Side-chain replacements in a nanobody against nucleoid-associated protein DWQ01_14125

The nanobody covers a glycine-rich loop, together with neighbouring strands, loops and helical surface, on nucleoid-associated protein DWQ01_14125 from a Planctomycetota bacterium. The patch combines exposed backbone, leucines and charged side chains.

Target sequence: MAGSLGDLGGLLRQAQKMQRQVAELQEELNQRTFEGSAGGGAVTAKVSGARQILEIKIQPEVVNPEEVDLLEDLVSGAVREALRKAEESTQAEMQKVTGGMGLPGLM

Starting nanobody: EVQLVESGGGLVQPGGSLTLSCAASGFTFSDYGMAWYRQAPGKKRELVAYIDTSGTAGYMKSVKGRFTISRDNAKNSVYLQMNSLRAEDTAVYYCAAAEKGGSESYWGQGTLVTVSS

Computed backbone of the complex, before any changes:
């Protein structure tokens, strides 16, 4: 911890560096893609780190007008899994930069 | 090497019960979603039931309430309990696993279930 007036400038530069690193990491994570699946691969979903749904693929074996509830469950499950992976990856990468603090200041 | 080996099929009368088993090897079983498919002669293969890594399960409408999927991660096995069997349940039943991080499925060789008087 800095103990003089000269050390205040060093602390500010260090905080600004962390803020830039967090911003750059968040932008990179927003561009990453994550995939989830359900039903032994019957439905797959891709999402971005910004939590946007990018793609849903459905195998013909589960496209049946008499089984719409099953299809709904599969799609929901695939998307949920993809989003969970995106959240877990974001948390893990952010912890590497922030040392687990998680709340970068504005400098 | 991934292997999925189904067992427990056979001939049963309508209203009867069977338990299908699938023993898995060659991958970390607890990281994979598992499913049962079936294919009757002259028909498309169809998803019967699935169970994800958290134990959440789903079923096709015609088997819901009659079939139960379960998994035992300690034995690397997935099961399909089939009750109140009907002639329309006659099919070859396949065990399947979803490859983590990909769209490919692994399949067993199948076990025949015949429901007949």
């Amino acid at each position: 911890m800095a103990g003089s007036l000269g050390d205040l400038g060093g602390l500010l530069r260090q905080a600004q560096k962390m803020q830039r690193q967090v911003a750059e990491l968040q932008e990179e994570l927003n561009q990453r893609t994550f995939e989830g699946s359900a039903g032994g691969g019957a439905v797959t979903a891709k999402v971005s780190g910004a939590r946007q749904i990018l793609e849903i693929k459905i195998q013909p074996e589960v496209v049946n007008p008499e089984e719409v509830d099953l299809l709904e469950d599969l799609v929901s499950g695939a998307v949920r899994e993809a989003l969970r992976k995106a959240e877990e990856s974001t948390q893990a990468e952010m912890q590497k930069v922030t040392g687990g603090m998680g709340l970068p200041g504005l400098m | 090497e991934v292997q999925l080996v189904e067992s427990g099929g056979g001939l049963v009368q309508p209203g009867g019960s069977l338990t299908l088993s699938c023993a898995a090897s060659g991958f970390t079983f607890s990281d994979y979603g598992m499913a049962w498919y079936r294919q009757a002669p002259g028909k498309k293969r169809e998803l019967v039931a699935y169970i994800d890594t958290s134990g959440t399960a789903g079923y096709m409408k015609s088997v819901k309430g009659r079939f139960t999927i379960s998994r035992d991660n300690a034995k690397n096995s997935v099961y399909l309990q089939m009750n109140s069997l009907r002639a329309e349940d006659t099919a070859v039943y396949y065990c399947a696993a979803a490859e983590k991080g990909g769209s490919e499925s692994y399949w067993g060789q199948g076990t025949l279930v015949t429901v007949s008087s």

Every structure and effect described here comes from computational prediction rather than measurement. Residues are numbered sequentially along each chain, without an antibody numbering scheme. Each round makes replacements in the binder and compares the result with the parent sequence, the best design so far.

1. The round pairs p.Ser54Asp in CDR2 with p.Lys100Ser in CDR3, where neither old residue holds a steady target contact. The pair yields a binder predicted to grip more firmly than the starting nanobody, and both replacements are kept. Ser100 hydrogen-bonds to target Glu81 and, through its backbone, to target Lys85, while Asp54 finds no regular partner. This points to position 100, although the replacements are not tested separately.

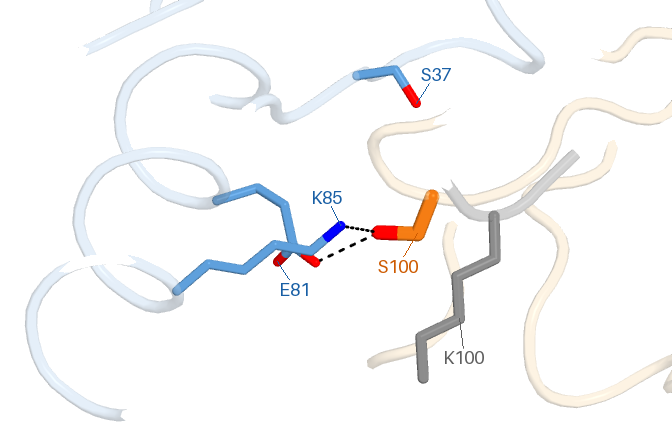
Close-up of p.Lys100Ser, with the old side chain gray, the new one orange, and target Ser37, Glu81 and Lys85 blue. Throughout, dashed lines are the polar contacts of just the one model drawn; the text goes by what most predictions agree on, which may be fewer bonds.

2. Here p.Met34His and p.Gly101Glu are examined. Met34 in CDR1 grazes target Gly40, and Gly101 in CDR3 skims target Glu35, Gly36, Ser37 and Lys85. Predicted binding is essentially unaffected, so the parent sequence stays. His34 remains peripheral, Glu101 rests against target Lys85, and binder Ser100 gains packing with target Glu81, evidently to little net effect.

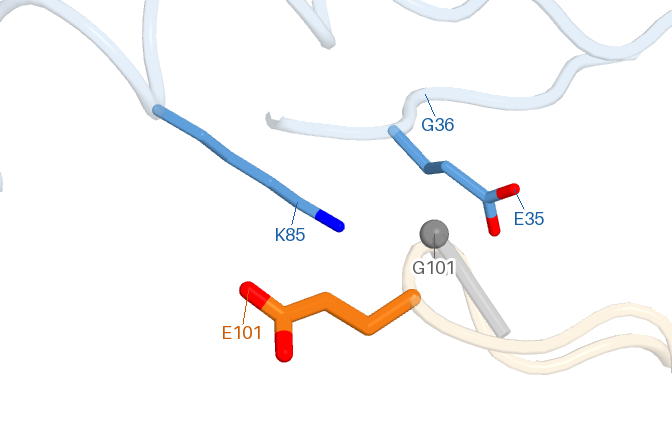
The replacement p.Gly101Glu beside target Glu35, Gly36 and Lys85.

3. The replacements p.Tyr59Met and p.Ala98Gln alter a CDR2 tyrosine that brushes target Leu70 and a CDR3 alanine lying against target Gly40. If they are applied, binding is expected to stay flat, and neither is kept. Met59 is as marginal as the tyrosine, while Gln98 meets target Gly41 and hydrogen-bonds to its backbone. Binder Arg45 gains a salt bridge to target Glu61, and the backbone of binder Ser62 bonds to target Glu67. These added contacts leave the flat outcome unexplained.

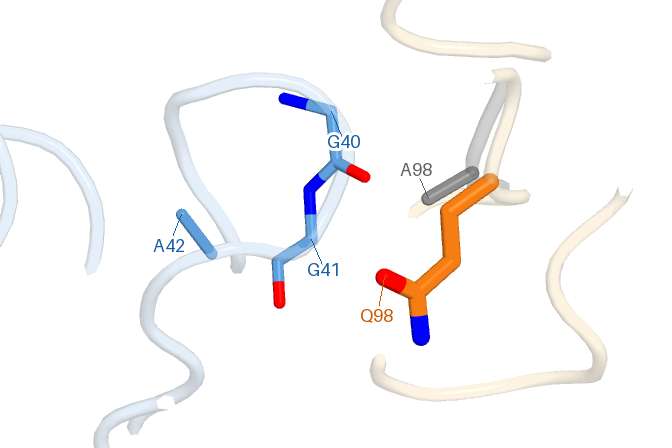
The replacement p.Ala98Gln with target Gly40, Gly41 and Ala42.

4. Next come p.Asp52Asn and p.Gly101Ile. Asp52 in CDR2 sits against target Ala38 and hydrogen-bonds to the backbone of target Gly39, whereas Gly101 has only its glancing contacts. The computed verdict is probable impairment, and the pair is dropped. Asn52 hardly reaches either partner, Ile101 just grazes target Glu35, and binder Ser100 loses its bond to target Glu81. A carboxylate may suit the loop backbone better than an amide, but the isoleucine could also contribute.

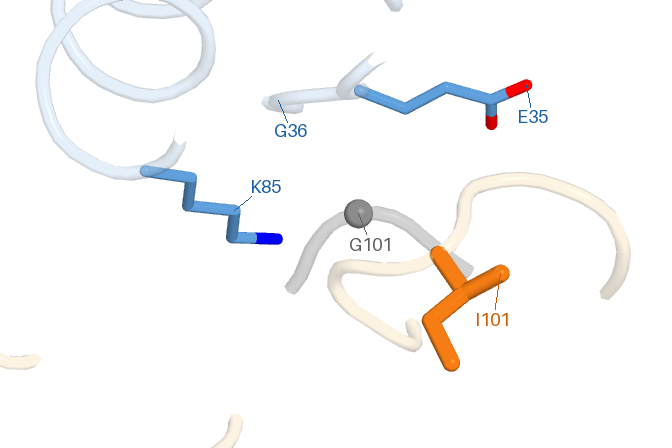
The replacement p.Gly101Ile near target Glu35, Gly36 and Lys85.

5. The pair p.Gly33Pro and p.Asp52Glu changes a CDR1 glycine at the edge of target Gly40 and the aspartate that holds target Ala38 and Gly39. It yields a binder modelled to grip less firmly than the parent sequence, which is retained. Both new residues only skim the loop, and binder Ser100 loses its bonds to target Glu81 and Lys85. Glutamate's extra length, proline's rigidity or both may disturb the fit.

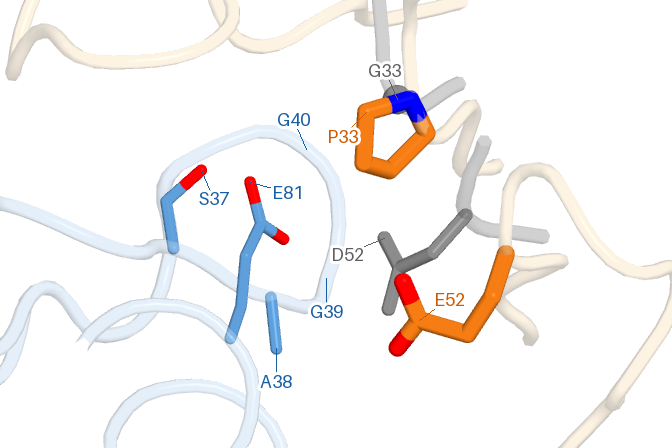
The replacements p.Asp52Glu and p.Gly33Pro with target Ser37 to Gly40 and Glu81.

6. Here p.Met34His is examined with p.Gly101His, again at two positions that touch the target only lightly. Computed binding is about the same, and the parent sequence stands. His34 grazes target Gly40, and His101 grazes target Glu35 and Lys85. Binder Leu47 loses its packing with target Leu74, and binder Ser100 its bond to target Glu81, suggesting that neither contact is essential.

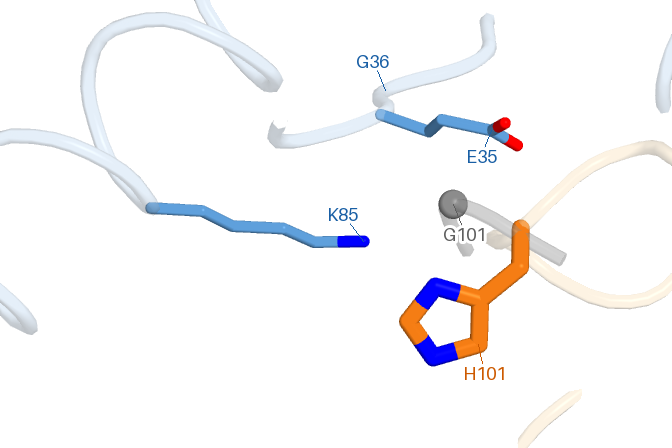
The replacement p.Gly101His beside target Glu35, Gly36 and Lys85.

7. The single replacement p.Ser100Asp changes the serine that bonds to target Glu81 and Lys85. If it is applied, binding is predicted to go up, so it enters the parent sequence. Asp100 keeps the backbone bond to target Lys85, adds a salt bridge to that lysine, and hydrogen-bonds to the backbone of target Ser37. These gains apparently outweigh pressing against the like-charged target Glu81 and losing some packing at binder Leu47, Tyr50 and Ala98.

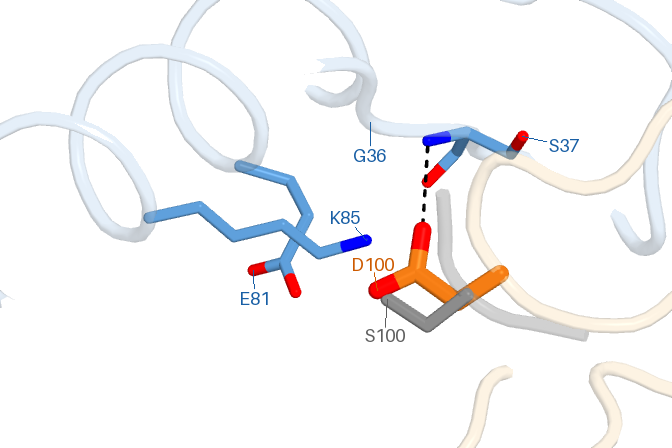
The replacement p.Ser100Asp among target Gly36, Ser37, Glu81 and Lys85.

8. With p.Tyr50Ser, CDR2 exchanges a ring that lies against target Gly39 and Leu74 for a small polar group. The prediction is a large impairment, and the tyrosine stays. Ser50 still meets target Gly39 but not Leu74. Binder Asp52 loses its hold on target Ala38 and Gly40, and binder Asp100 its bond to target Ser37. The ring probably bridges loop and helix, helping to seat the polar contacts.

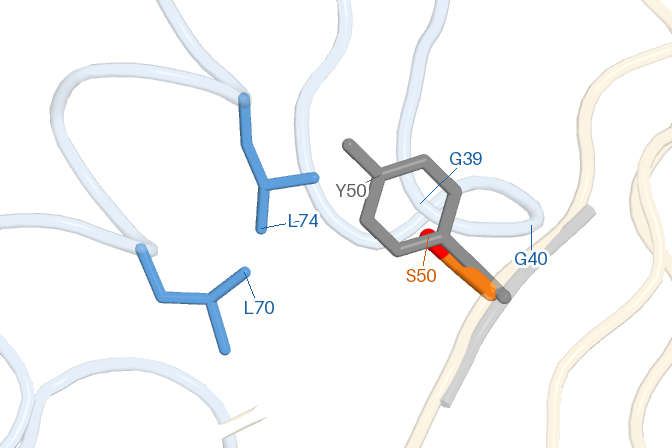
The replacement p.Tyr50Ser facing target Gly39, Gly40, Leu70 and Leu74.

9. Together, p.Tyr50Glu and p.Asp100Tyr replace that same ring and the aspartate paired with target Lys85. They yield a binder expected to grip less firmly than the parent sequence and are set aside. Glu50 contacts target Gly39 and Leu74, while Tyr100 leans on target Lys85 without a salt bridge. The binder shifts, gaining contacts through its Ala35, Tyr37 and Leu47 while its Asp52 releases the loop. Both a charge beside leucine and the missing ion pair are plausible costs.

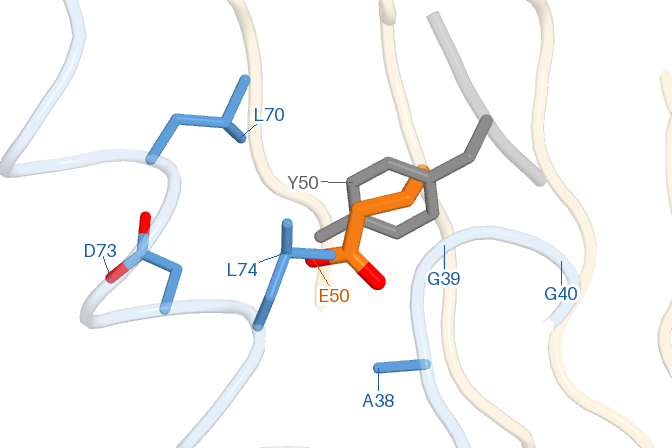
The replacement p.Tyr50Glu with target Ala38 to Gly40, Leu70, Asp73 and Leu74.

10. Here p.Asp100Leu is examined alone, at the aspartate that engages target Ser37, Glu81 and Lys85. Predicted binding is greatly diminished, so Asp100 remains. Leu100 merely rests on target Ser37, and binder Gly101 loses its backbone bond to that serine. Leucine branches like aspartate, so the loss suggests that this site needs polar chemistry more than filled space.

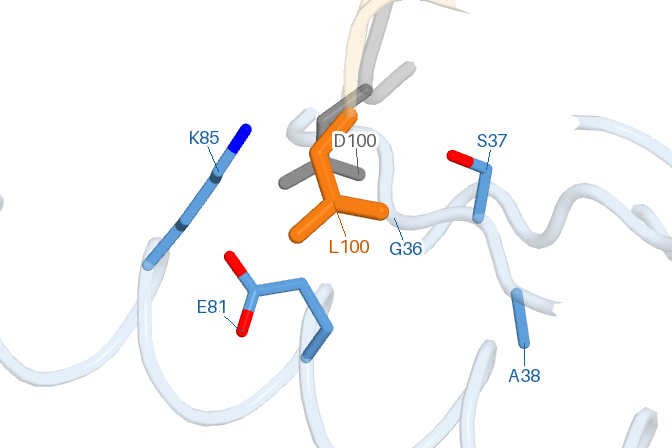
The replacement p.Asp100Leu among target Gly36 to Ala38, Glu81 and Lys85.

11. The replacements p.Tyr50Ala and p.Gly101Lys affect the ring on target Gly39 and Leu74 and the glycine whose backbone now bonds to target Ser37. If they are applied, binding is predicted to fall steeply, and neither is kept. The binder cannot be placed reliably, so no new contacts can be described. Losing the ring is a likely cause, given round 8, though the lysine may add to it.

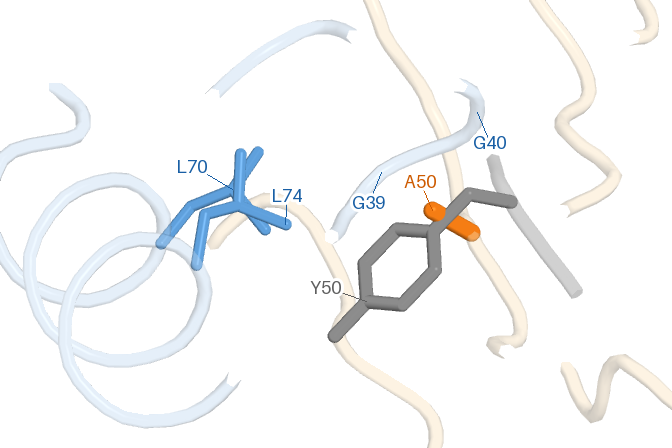
The replacement p.Tyr50Ala with target Gly39, Gly40, Leu70 and Leu74.

12. Now p.Asp52Glu comes alone, changing an aspartate that contacts target Ala38 and bonds to the backbones of target Gly39 and Gly40. The modelled result is probable impairment, leaving the parent sequence unchanged. Glu52 keeps the first two contacts but loses the bond to target Gly40. Since the charge is the same, the extra methylene probably puts the carboxylate out of register with the loop.

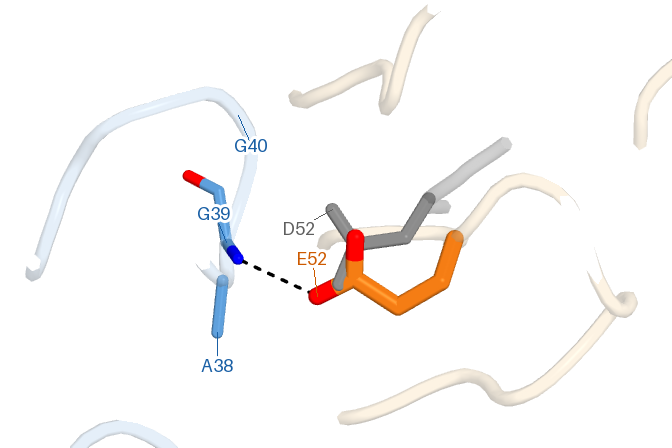
The replacement p.Asp52Glu beside target Ala38, Gly39 and Gly40.

13. The pair p.Asp100Glu and p.Gly101Asp alters the residues that supply the salt bridge to target Lys85 and bonds to target Ser37. It yields a binder predicted to grip less firmly than the parent sequence and is not kept. Glu100 bonds through its backbone to target Ser37 and Lys85, but its salt bridge goes to target Arg84. Asp101 lies against target Glu35, and binder Asp52 loses its bond to target Gly40. The redirected ion pair or the crowding of acids may be responsible.

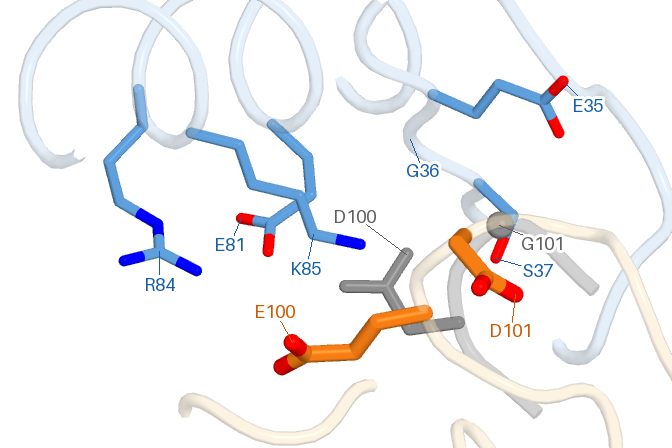
The replacements p.Asp100Glu and p.Gly101Asp with target Glu35 to Ser37, Glu81, Arg84 and Lys85.

14. Here p.Gly33Thr is examined, at the glycine that grazes target Gly40. Modelled binding is largely unaffected, and Gly33 stays. Thr33 nestles against target Ser37, Ala38 and Gly40 and bonds to the backbones of target Gly39 and Gly40, while binder Leu47 and Tyr50 regain leucine packing. Binder Asp52 loses its bond to target Gly40, so the threonine may partly trade one interaction for another.

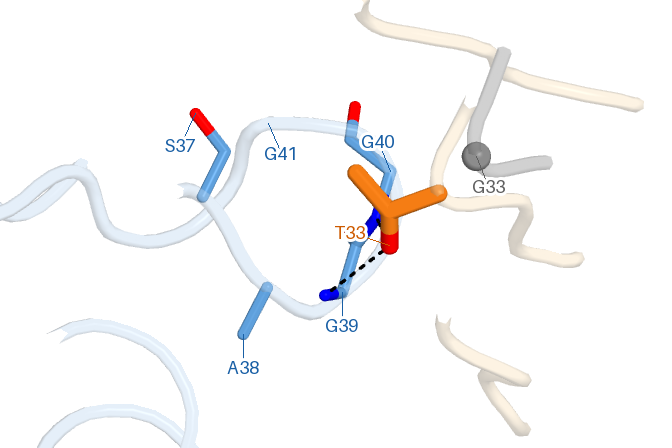
The replacement p.Gly33Thr alongside target Ser37 to Gly41.

15. In CDR3, p.Gly102Ser and p.Ser105Gln change a glycine that skims target Ser37 and Thr44 and a serine with no steady partner. If they are applied, binding is expected to go up, and both join the parent sequence. Ser102 stays peripheral, whereas Gln105 bonds to the backbone of target Gly40 and lies against target Gly41 and Gln59. The backbone of binder Ser103 also bonds to target Gln59, although binder Asp100 gives up its hydrogen bonds to target Ser37 and Lys85 while keeping the salt bridge. Glutamine's reach is a plausible reason, but the credit belongs to the pair.

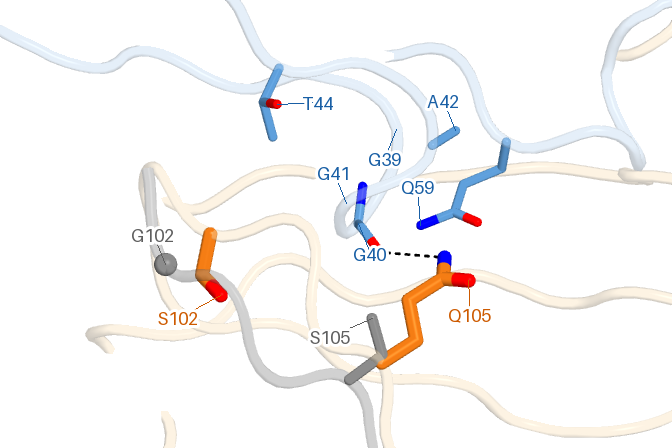
The replacements p.Ser105Gln and p.Gly102Ser with target Gly39 to Ala42, Thr44 and Gln59.

16. The round combines p.Ala98Gln with p.Gly101Thr. Ala98 now only brushes target Gly40 and Gly41, and the backbone of Gly101 bonds to target Ser37. The prediction is severe impairment, and both are discarded. Gln98 again bonds to the backbone of target Gly41, but Thr101 only grazes target Lys85. Target Gln59 trades its bond with binder Ser103 for bonds with binder Tyr37 and Gln105. Since Gln98 and larger residues at 101 appear in neutral pairs earlier, threonine's branching or crowding in the revised CDR3 may be the cause.

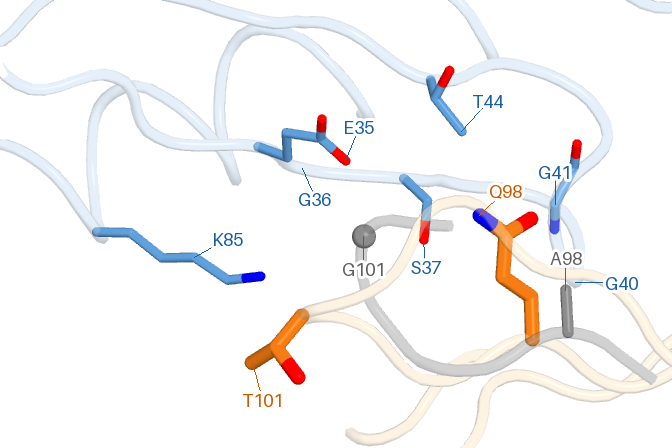
The replacements p.Ala98Gln and p.Gly101Thr with target Glu35 to Ser37, Gly40, Gly41, Thr44 and Lys85.

The best design comes from round 15 and carries p.Ser54Asp, p.Lys100Asp, p.Gly102Ser and p.Ser105Gln relative to the start. It is predicted to bind far better than the starting nanobody, with a confidently modelled interface.

Final sequence: EVQLVESGGGLVQPGGSLTLSCAASGFTFSDYGMAWYRQAPGKKRELVAYIDTDGTAGYMKSVKGRFTISRDNAKNSVYLQMNSLRAEDTAVYYCAAAEDGSSEQYWGQGTLVTVSS

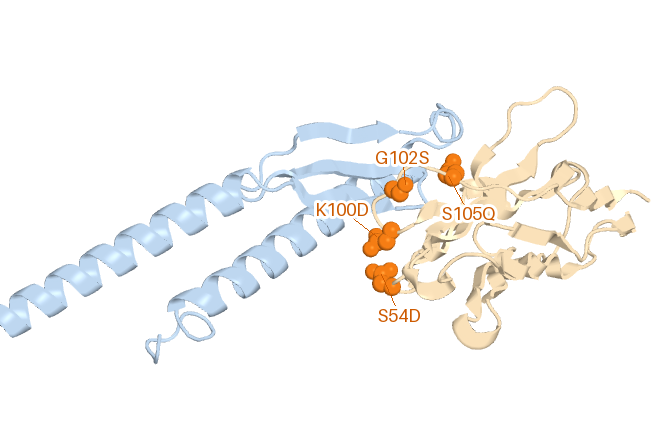
The final complex, with the target pale blue, the binder pale orange and side chains that differ from the start as orange spheres.

The predictions favor a binder anchored at three positions: a tyrosine at 50 spanning target Gly39, Leu70 and Leu74, an aspartate at 52 bonding to the glycine loop's backbone, and an aspartate at 100 paired with target Lys85. They also favor a glutamine at 105 that reaches target Gly40, Gly41 and Gln59, tested only together with binder Ser102. The framework supports this core, with binder Leu47 on target Val62 and Leu70, binder Tyr37 and Arg45 at target Glu61, and binder Met60 and Lys61 along the target loop bearing Glu66 and Glu67.

The predictions argue against shrinking the side chain at 50, lengthening the acid at 52 or placing a hydrophobic residue at 100. Glycine is the cautious choice at 101, where no variant is predicted to do better, and the extra contacts tried at 33 and 98 bring no computed gain.